Biochemist: An isoleucine sits in a run of greasy loop residues, next to a helix that mixes hydrocarbon with charge. That is our site on a NUDIX domain-containing protein from Cyanobacteriota, and the binder is a 94-residue miniprotein.

The target sequence is: MSCPEVALAILYQRGQFLMQLRDDIPGIAAPGLWGFFGGHIEPGETPEIALIREVEEEIGYVLITAPHKVGIVETDRVIRHIYAAPLTAEFEQLQLNEGWDLSLVAPKAIALGEQYSPIAQQVRQISPPHQKILLDFIEGSLIDWRNVP

The starting binder is: QFLYLVFLYLALFIQRRFRKGEERFDPRMERFAEQIKEEVKKLSPEEKKELYEEVVKEFIKRINSDPELTDEEKEQMFEVFGKFLKKVFGDLLQ

Folding the sequences together gives this model.
Amino acid sequence: MSCPEVALAILYQRGQFLMQLRDDIPGIAAPGLWGFFGGHIEPGETPEIALIREVEEEIGYVLITAPHKVGIVETDRVIRHIYAAPLTAEFEQLQLNEGWDLSLVAPKAIALGEQYSPIAQQVRQISPPHQKILLDFIEGSLIDWRNVP
Amino acid sequence: QFLYLVFLYLALFIQRRFRKGEERFDPRMERFAEQIKEEVKKLSPEEKKELYEEVVKEFIKRINSDPELTDEEKEQMFEVFGKFLKKVFGDLLQ
């Protein structure tokens, strides 16, 4: 049994991070939690092609700026290829093609591990593995994510 | 070059839409072309030409290697890719 590999995108704009609230349905990963965009790397794809595909499918946005490779987070159950890139479209131009809600999330909310969803009308938790990855990025990265318009 | 990967994805995107009978150059493709054109403008003239040639080679390869496309369908797909390429590269190759 091979360990699945996923590509995940940290998309930042004006000091905030774009996150997706996953559908609250049984049987999917992290149901009803805030997380990154991305998904499984399909046979024949590089992680970068998988990233472009997943972001376009999920929010209708074509990632055109070369993403910075943040790193690889490997567990017994999954290998996560982590990338970061500026979000160059206005939030209002994005399409919610997958998931329950979409939000730009501030570092303070990421540290708290929760974000209010107007669509769900509830505060929902950030997926703990994704929260950890994002906090590590905020703490250890270059500060250019703060200066992007 | 990352832009080459973006074009590779777009070739796949166009092929999928074509299979669904969505043969026309639509607003999503227009939006993609505008986003990509802005990045292509940042390239040197030599880089633009090299990218264009590689993208054209890849489009031709993908269309011609599909055993399920008729000659008419191949012509229609070349037309869609051609319009897309003209929108992105048009005056930038002068």

How do they meet?

Structural biologist: Every structure and binding effect here comes from computation, with nothing measured at the bench. On the binder's first helix, F2 lies against target I52 and the loop from L63 to P67, which includes that isoleucine, I64. Binder L5 meets target E48 and I49, while Y9 rests on target I52, R53 and E56, hydrogen-bonding to E56. On the second helix, F32 covers target E56 and V62, and E39 leans on target I64. Each candidate is compared with the baseline, the best design so far.

Biochemist: What does the binder edit L3Y do?

Structural biologist: It is expected to hurt. The leucine, on the first helix, only grazes target I64, and with tyrosine the complex cannot be placed reliably. A rigid ring may be too bulky here.

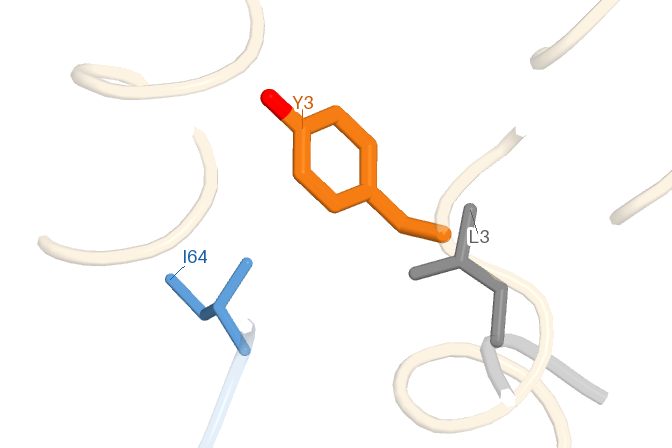
Binder edit L3Y near target I64, with the old side chain gray, the new one orange and target residues blue. Each close-up shows one of several predicted models, with close polar atoms joined by dashes; some don't hold up in repeat predictions, and the text doesn't count them.

Biochemist: What about F2A?

Structural biologist: Predicted affinity falls. Phenylalanine bridges target I52 and the L63 to P67 loop, whereas the alanine version finds no dependable binding position. A methyl group presumably cannot span that surface.

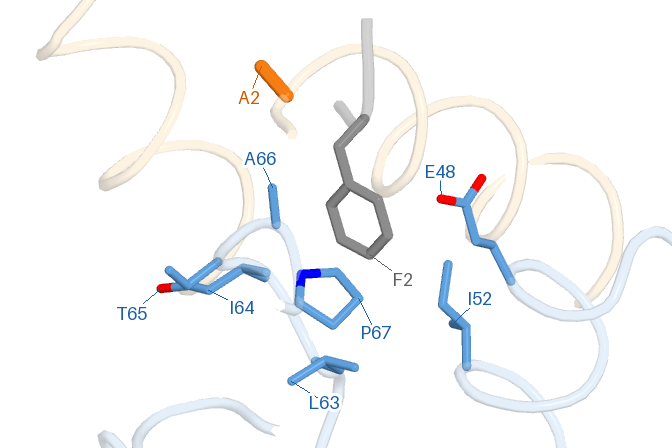
F2A, laid onto the earlier pose, with target E48, I52 and L63 to P67.

Biochemist: And F2L together with R31K?

Structural biologist: The modelled interaction gets much weaker. The ring at position 2 is gone, as is the second-helix arginine that brushes target G60 and Q95, and the docking becomes uncertain. This pair alone cannot tell us which edit is responsible.

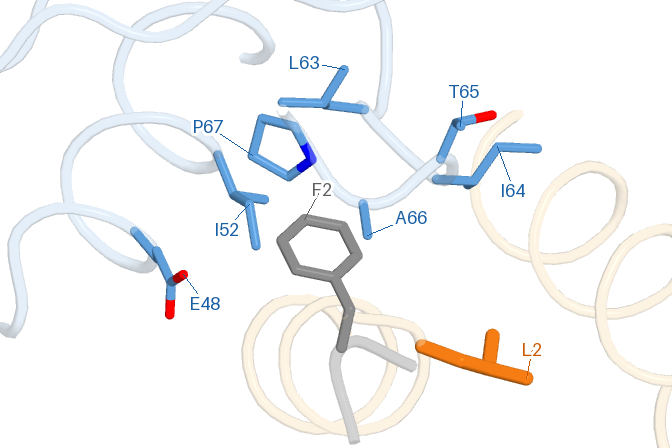
F2L, laid onto the earlier pose, with target E48, I52 and L63 to P67.

Biochemist: How does I36R fare?

Structural biologist: It is predicted to be very harmful. This second-helix isoleucine lightly touches target I64, and arginine leaves no trustworthy arrangement. A long, charged side chain probably suits that greasy neighborhood poorly.

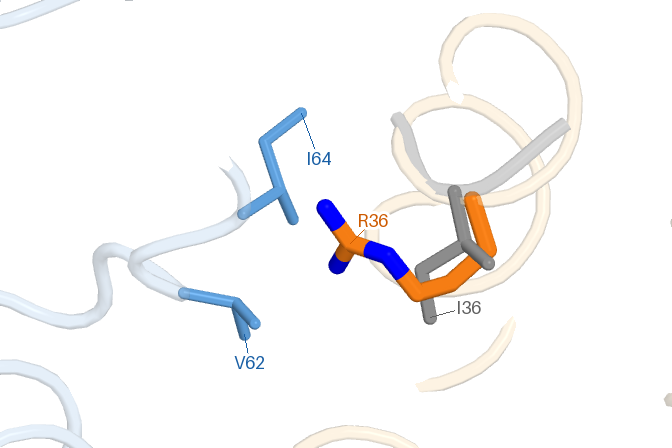
I36R, laid onto the earlier pose, with target V62 and I64.

Biochemist: What happens with E39K?

Structural biologist: Predicted affinity holds about level, so E39 stays. Glutamate rests against target I64, while lysine skims I64 and T65. Neither forms a salt bridge, which suggests that the sign of the charge matters little here.

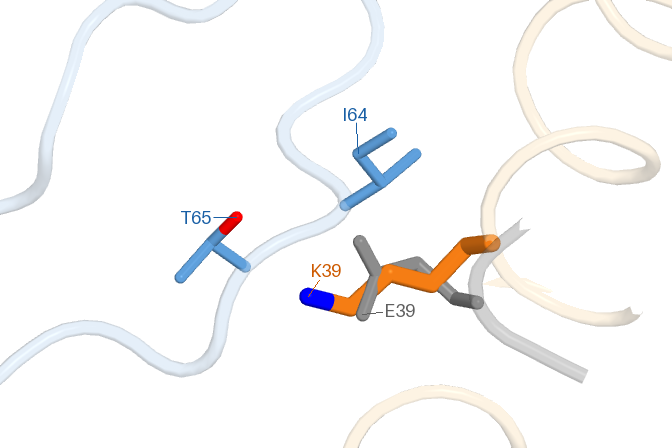
E39K beside target I64 and T65.

Biochemist: And L8Y?

Structural biologist: That is predicted to be harmless, without a gain, and we keep leucine. On the first helix, L8 just reaches target I49, and tyrosine makes fuller contact with it. Extra contact need not mean better predicted binding.

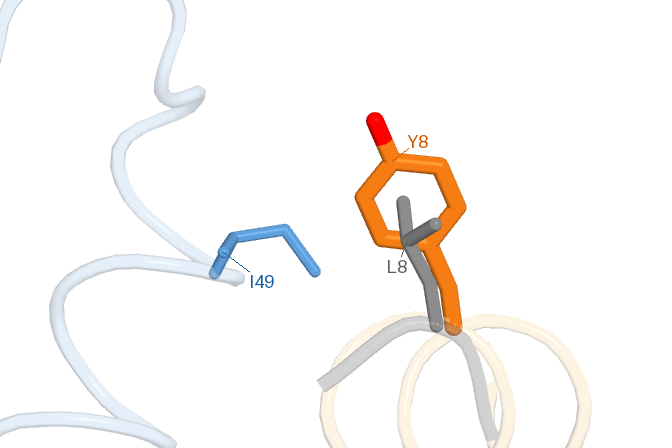
L8Y beside target I49.

Biochemist: What does F2L do by itself?

Structural biologist: Predicted affinity falls steeply. The ring's contacts with target I52 and the loop give way to an unsettled complex, so this edit does heavy damage even without R31K. Leucine is hydrophobic too, so the broad, flat shape of the ring seems to matter.

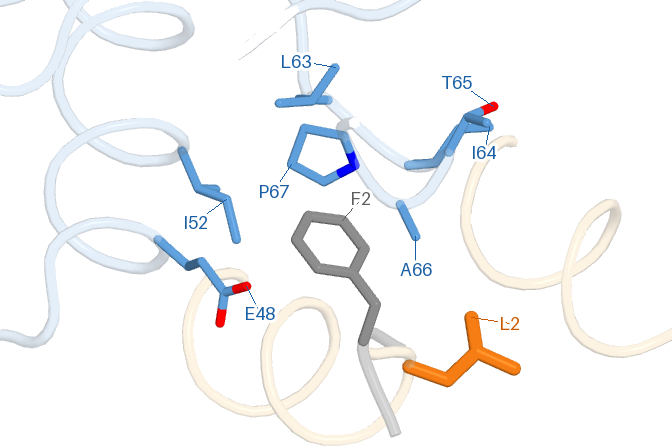
F2L, laid onto the earlier pose, with target E48, I52 and L63 to P67.

Biochemist: Take F2Y with L12M.

Structural biologist: The pair is expected to help, and becomes the baseline. Tyrosine keeps the ring against target I52 and I64 to P67, and its hydroxyl adds a hydrogen bond to the backbone of target L63. Position 12, on the same helix, has no consistent target contact with either side chain. The new bond is a plausible explanation, but neither edit is isolated.

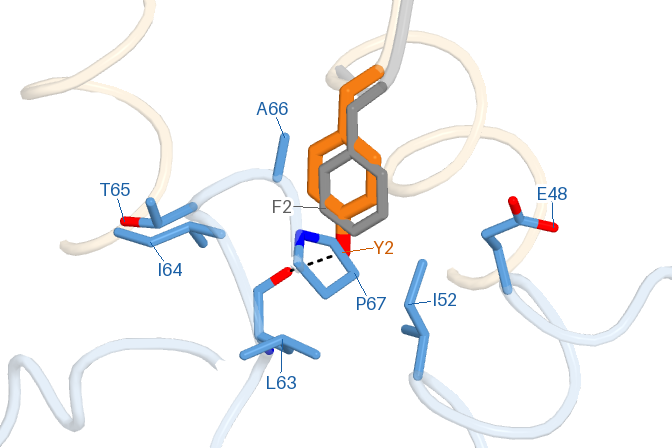
F2Y with target E48, I52 and L63 to P67.

Biochemist: Where does V6N take us?

Structural biologist: The modelled interaction gets weaker. The first-helix valine lightly touches target I52, V62 and L63. With asparagine the binder adopts another pose, in which N6 grazes target P118. A polar amide may be unwelcome among those three hydrophobic residues.

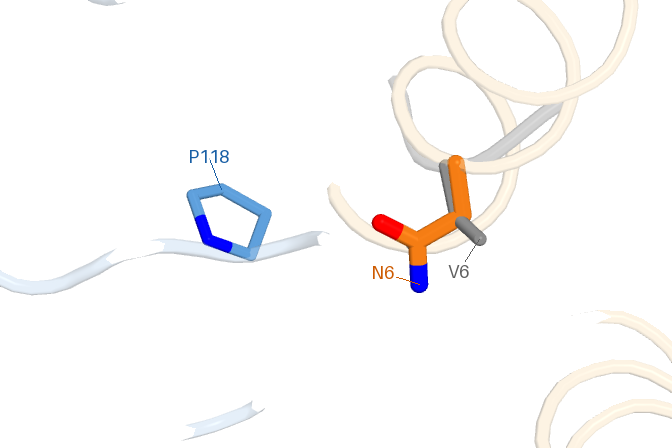
V6N near target P118, with the old binder laid onto the new pose.

Biochemist: And V6Y?

Structural biologist: It is expected to hurt badly. The light contacts with target I52, V62 and L63 give way to no convincing pose at all. Taken with asparagine, this suggests a space suited to something both small and nonpolar.

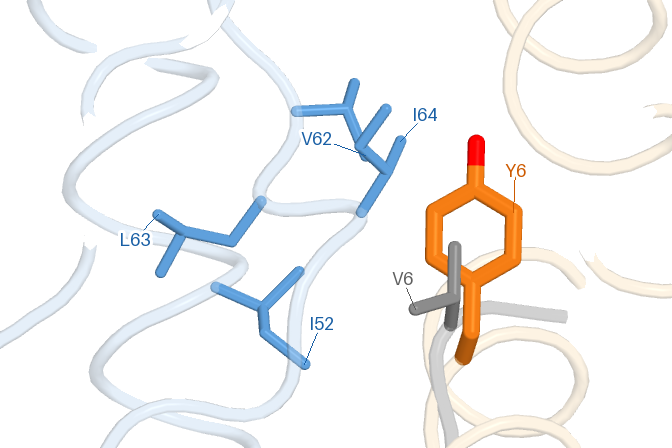
V6Y with target I52, V62, L63 and I64.

Biochemist: What about Y2M plus F13N?

Structural biologist: Together they are predicted to be harmful. Methionine has neither the ring that lies along the target loop nor the hydroxyl that bonds to L63. Asparagine replaces a first-helix phenylalanine that brushes target E56. The binder's placement becomes unreliable, which fits the other ring removals at position 2, though F13N could contribute.

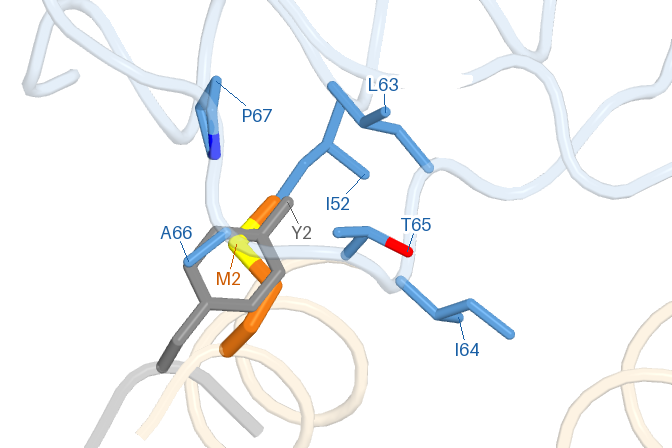
Y2M with target I52 and L63 to P67.

Biochemist: How does E39G come out?

Structural biologist: Predicted affinity rises sharply, and this is the new baseline. Glutamate presses against target I64, whereas glycine hardly reaches it. Meanwhile binder L3 settles against I64, and binder Q35 gains a hydrogen bond to the backbone of target G60. Glycine usually costs helix stability, but here removing a side chain may let its neighbors seat better. That would also explain why the long lysine brings no gain.

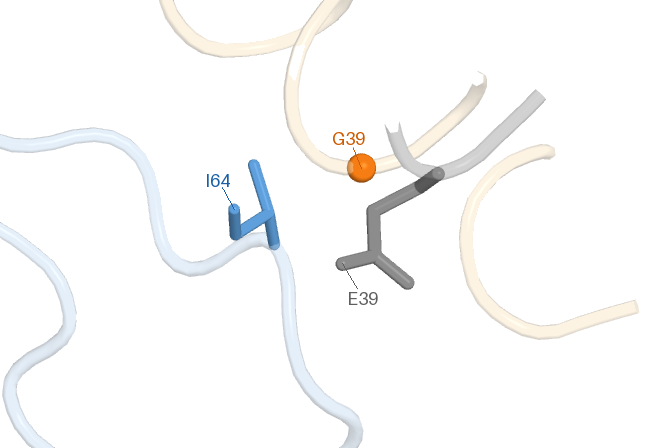
E39G beside target I64.

Biochemist: And L5M with L8I?

Structural biologist: The modelled interaction is essentially unchanged, so neither edit is kept. At position 5, leucine contacts target I49, while methionine lies against E48. At position 8, isoleucine meets I49 more fully than leucine does. This part of the first helix seems tolerant of hydrophobic swaps, although opposing effects could cancel.

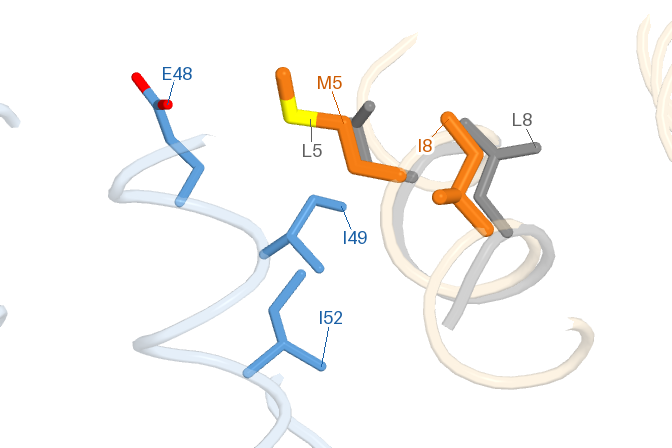
L5M and L8I with target E48, I49 and I52.

Biochemist: What does F13M do?

Structural biologist: It is predicted to be helpful, and joins the baseline. By now the phenylalanine has no lasting target contact, and methionine only skims target E56. A flexible side chain may fit more easily, but so faint a contact does not really explain the gain.

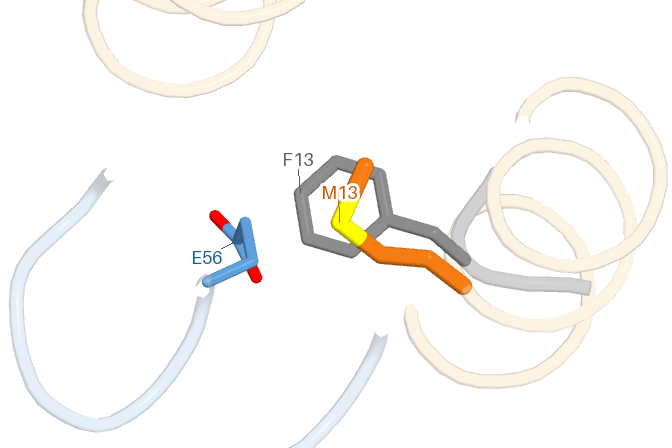
F13M near target E56.

Biochemist: How about F32H?

Structural biologist: Predicted affinity falls a long way. Histidine keeps phenylalanine's contacts with target E56 and V62, and even adds a hydrogen bond to E56. Elsewhere, though, binder M12 loses a contact it has acquired with target I49, and binder R16 loses its salt bridge to target E42. The smaller, more polar ring may shift how the helices sit, at a cost one hydrogen bond cannot repay.

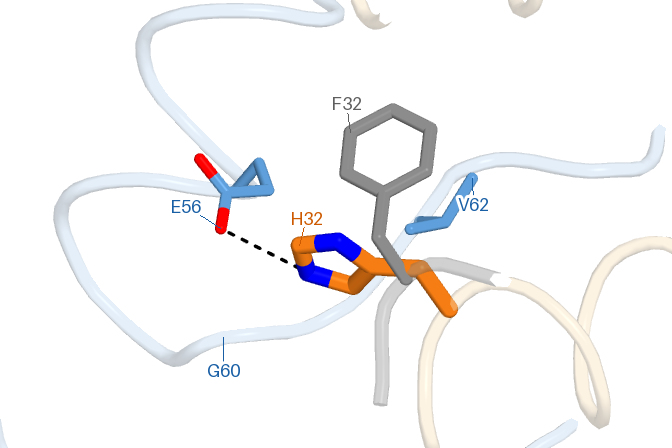
F32H with target E56, G60 and V62.

Biochemist: And L8I alone?

Structural biologist: It is predicted to be harmless but no improvement, so leucine remains. In this baseline both side chains rest against target I49, and either shape apparently supplies enough hydrocarbon.

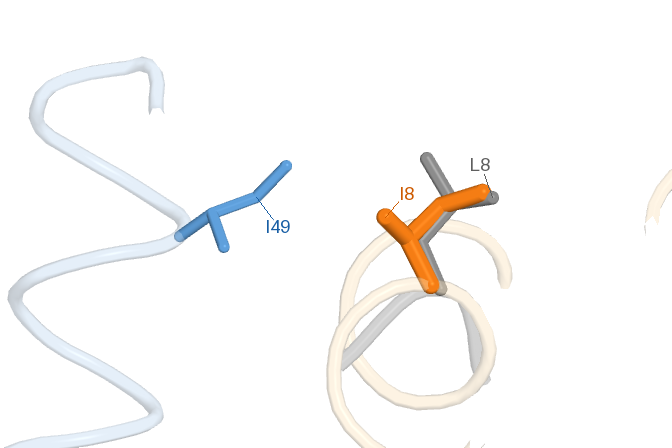
L8I beside target I49.

Biochemist: What happens with R31E?

Structural biologist: The modelled interaction gets far weaker. Arginine now lies along target Q95 and hydrogen-bonds to it, while glutamate keeps a hydrogen bond but loses the packing. Its shorter reach may be the problem, as may its negative charge facing a site rich in glutamates.

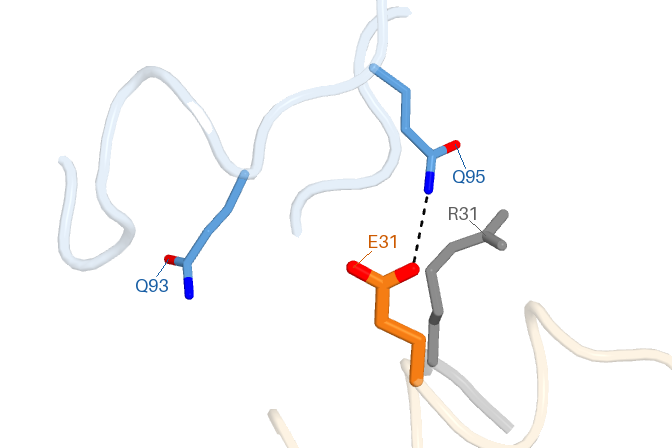
R31E with target Q93 and Q95.

Biochemist: Which design comes out best overall?

Structural biologist: The one carrying F2Y, L12M, F13M and E39G. Its predicted binding is far better than the starting design's, and its interface is modelled with confidence.

Its sequence is: QYLYLVFLYLAMMIQRRFRKGEERFDPRMERFAEQIKEGVKKLSPEEKKELYEEVVKEFIKRINSDPELTDEEKEQMFEVFGKFLKKVFGDLLQ

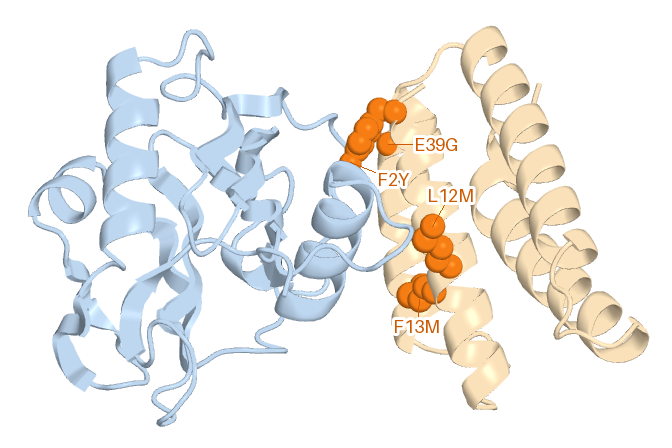
The final complex, with the target pale blue, the binder pale orange and side chains that differ from the start as orange spheres.

Biochemist: So what does this target want from a binder?

Structural biologist: The predictions favor an aromatic ring at binder position 2, spanning target I52 and the L63 to P67 loop, with tyrosine also able to bond to the backbone. They favor phenylalanine at 32 over target E56 and V62, and a long arginine at 31 along target Q95. Around target I64, they prefer leucine at 3, isoleucine at 36 and glycine at 39. Position 6 does best small and nonpolar, and methionine suits 13. Binder positions 5, 8 and 12 present hydrophobic side chains to target I49, with some latitude at 5 and 8.

Several polar contacts complete the model, though no edit tests them. Binder Y9 and R28 engage target E56, R16 pairs with target E42 and E57 despite the nearby positive R53, and Q35 bonds to the backbone of target G60 and V62.

The predictions argue against removing the ring at 2, putting tyrosine at 3 or 6, and introducing asparagine at 6, glutamate at 31, histidine at 32 or arginine at 36. They reward a good overall fit more consistently than any single added contact.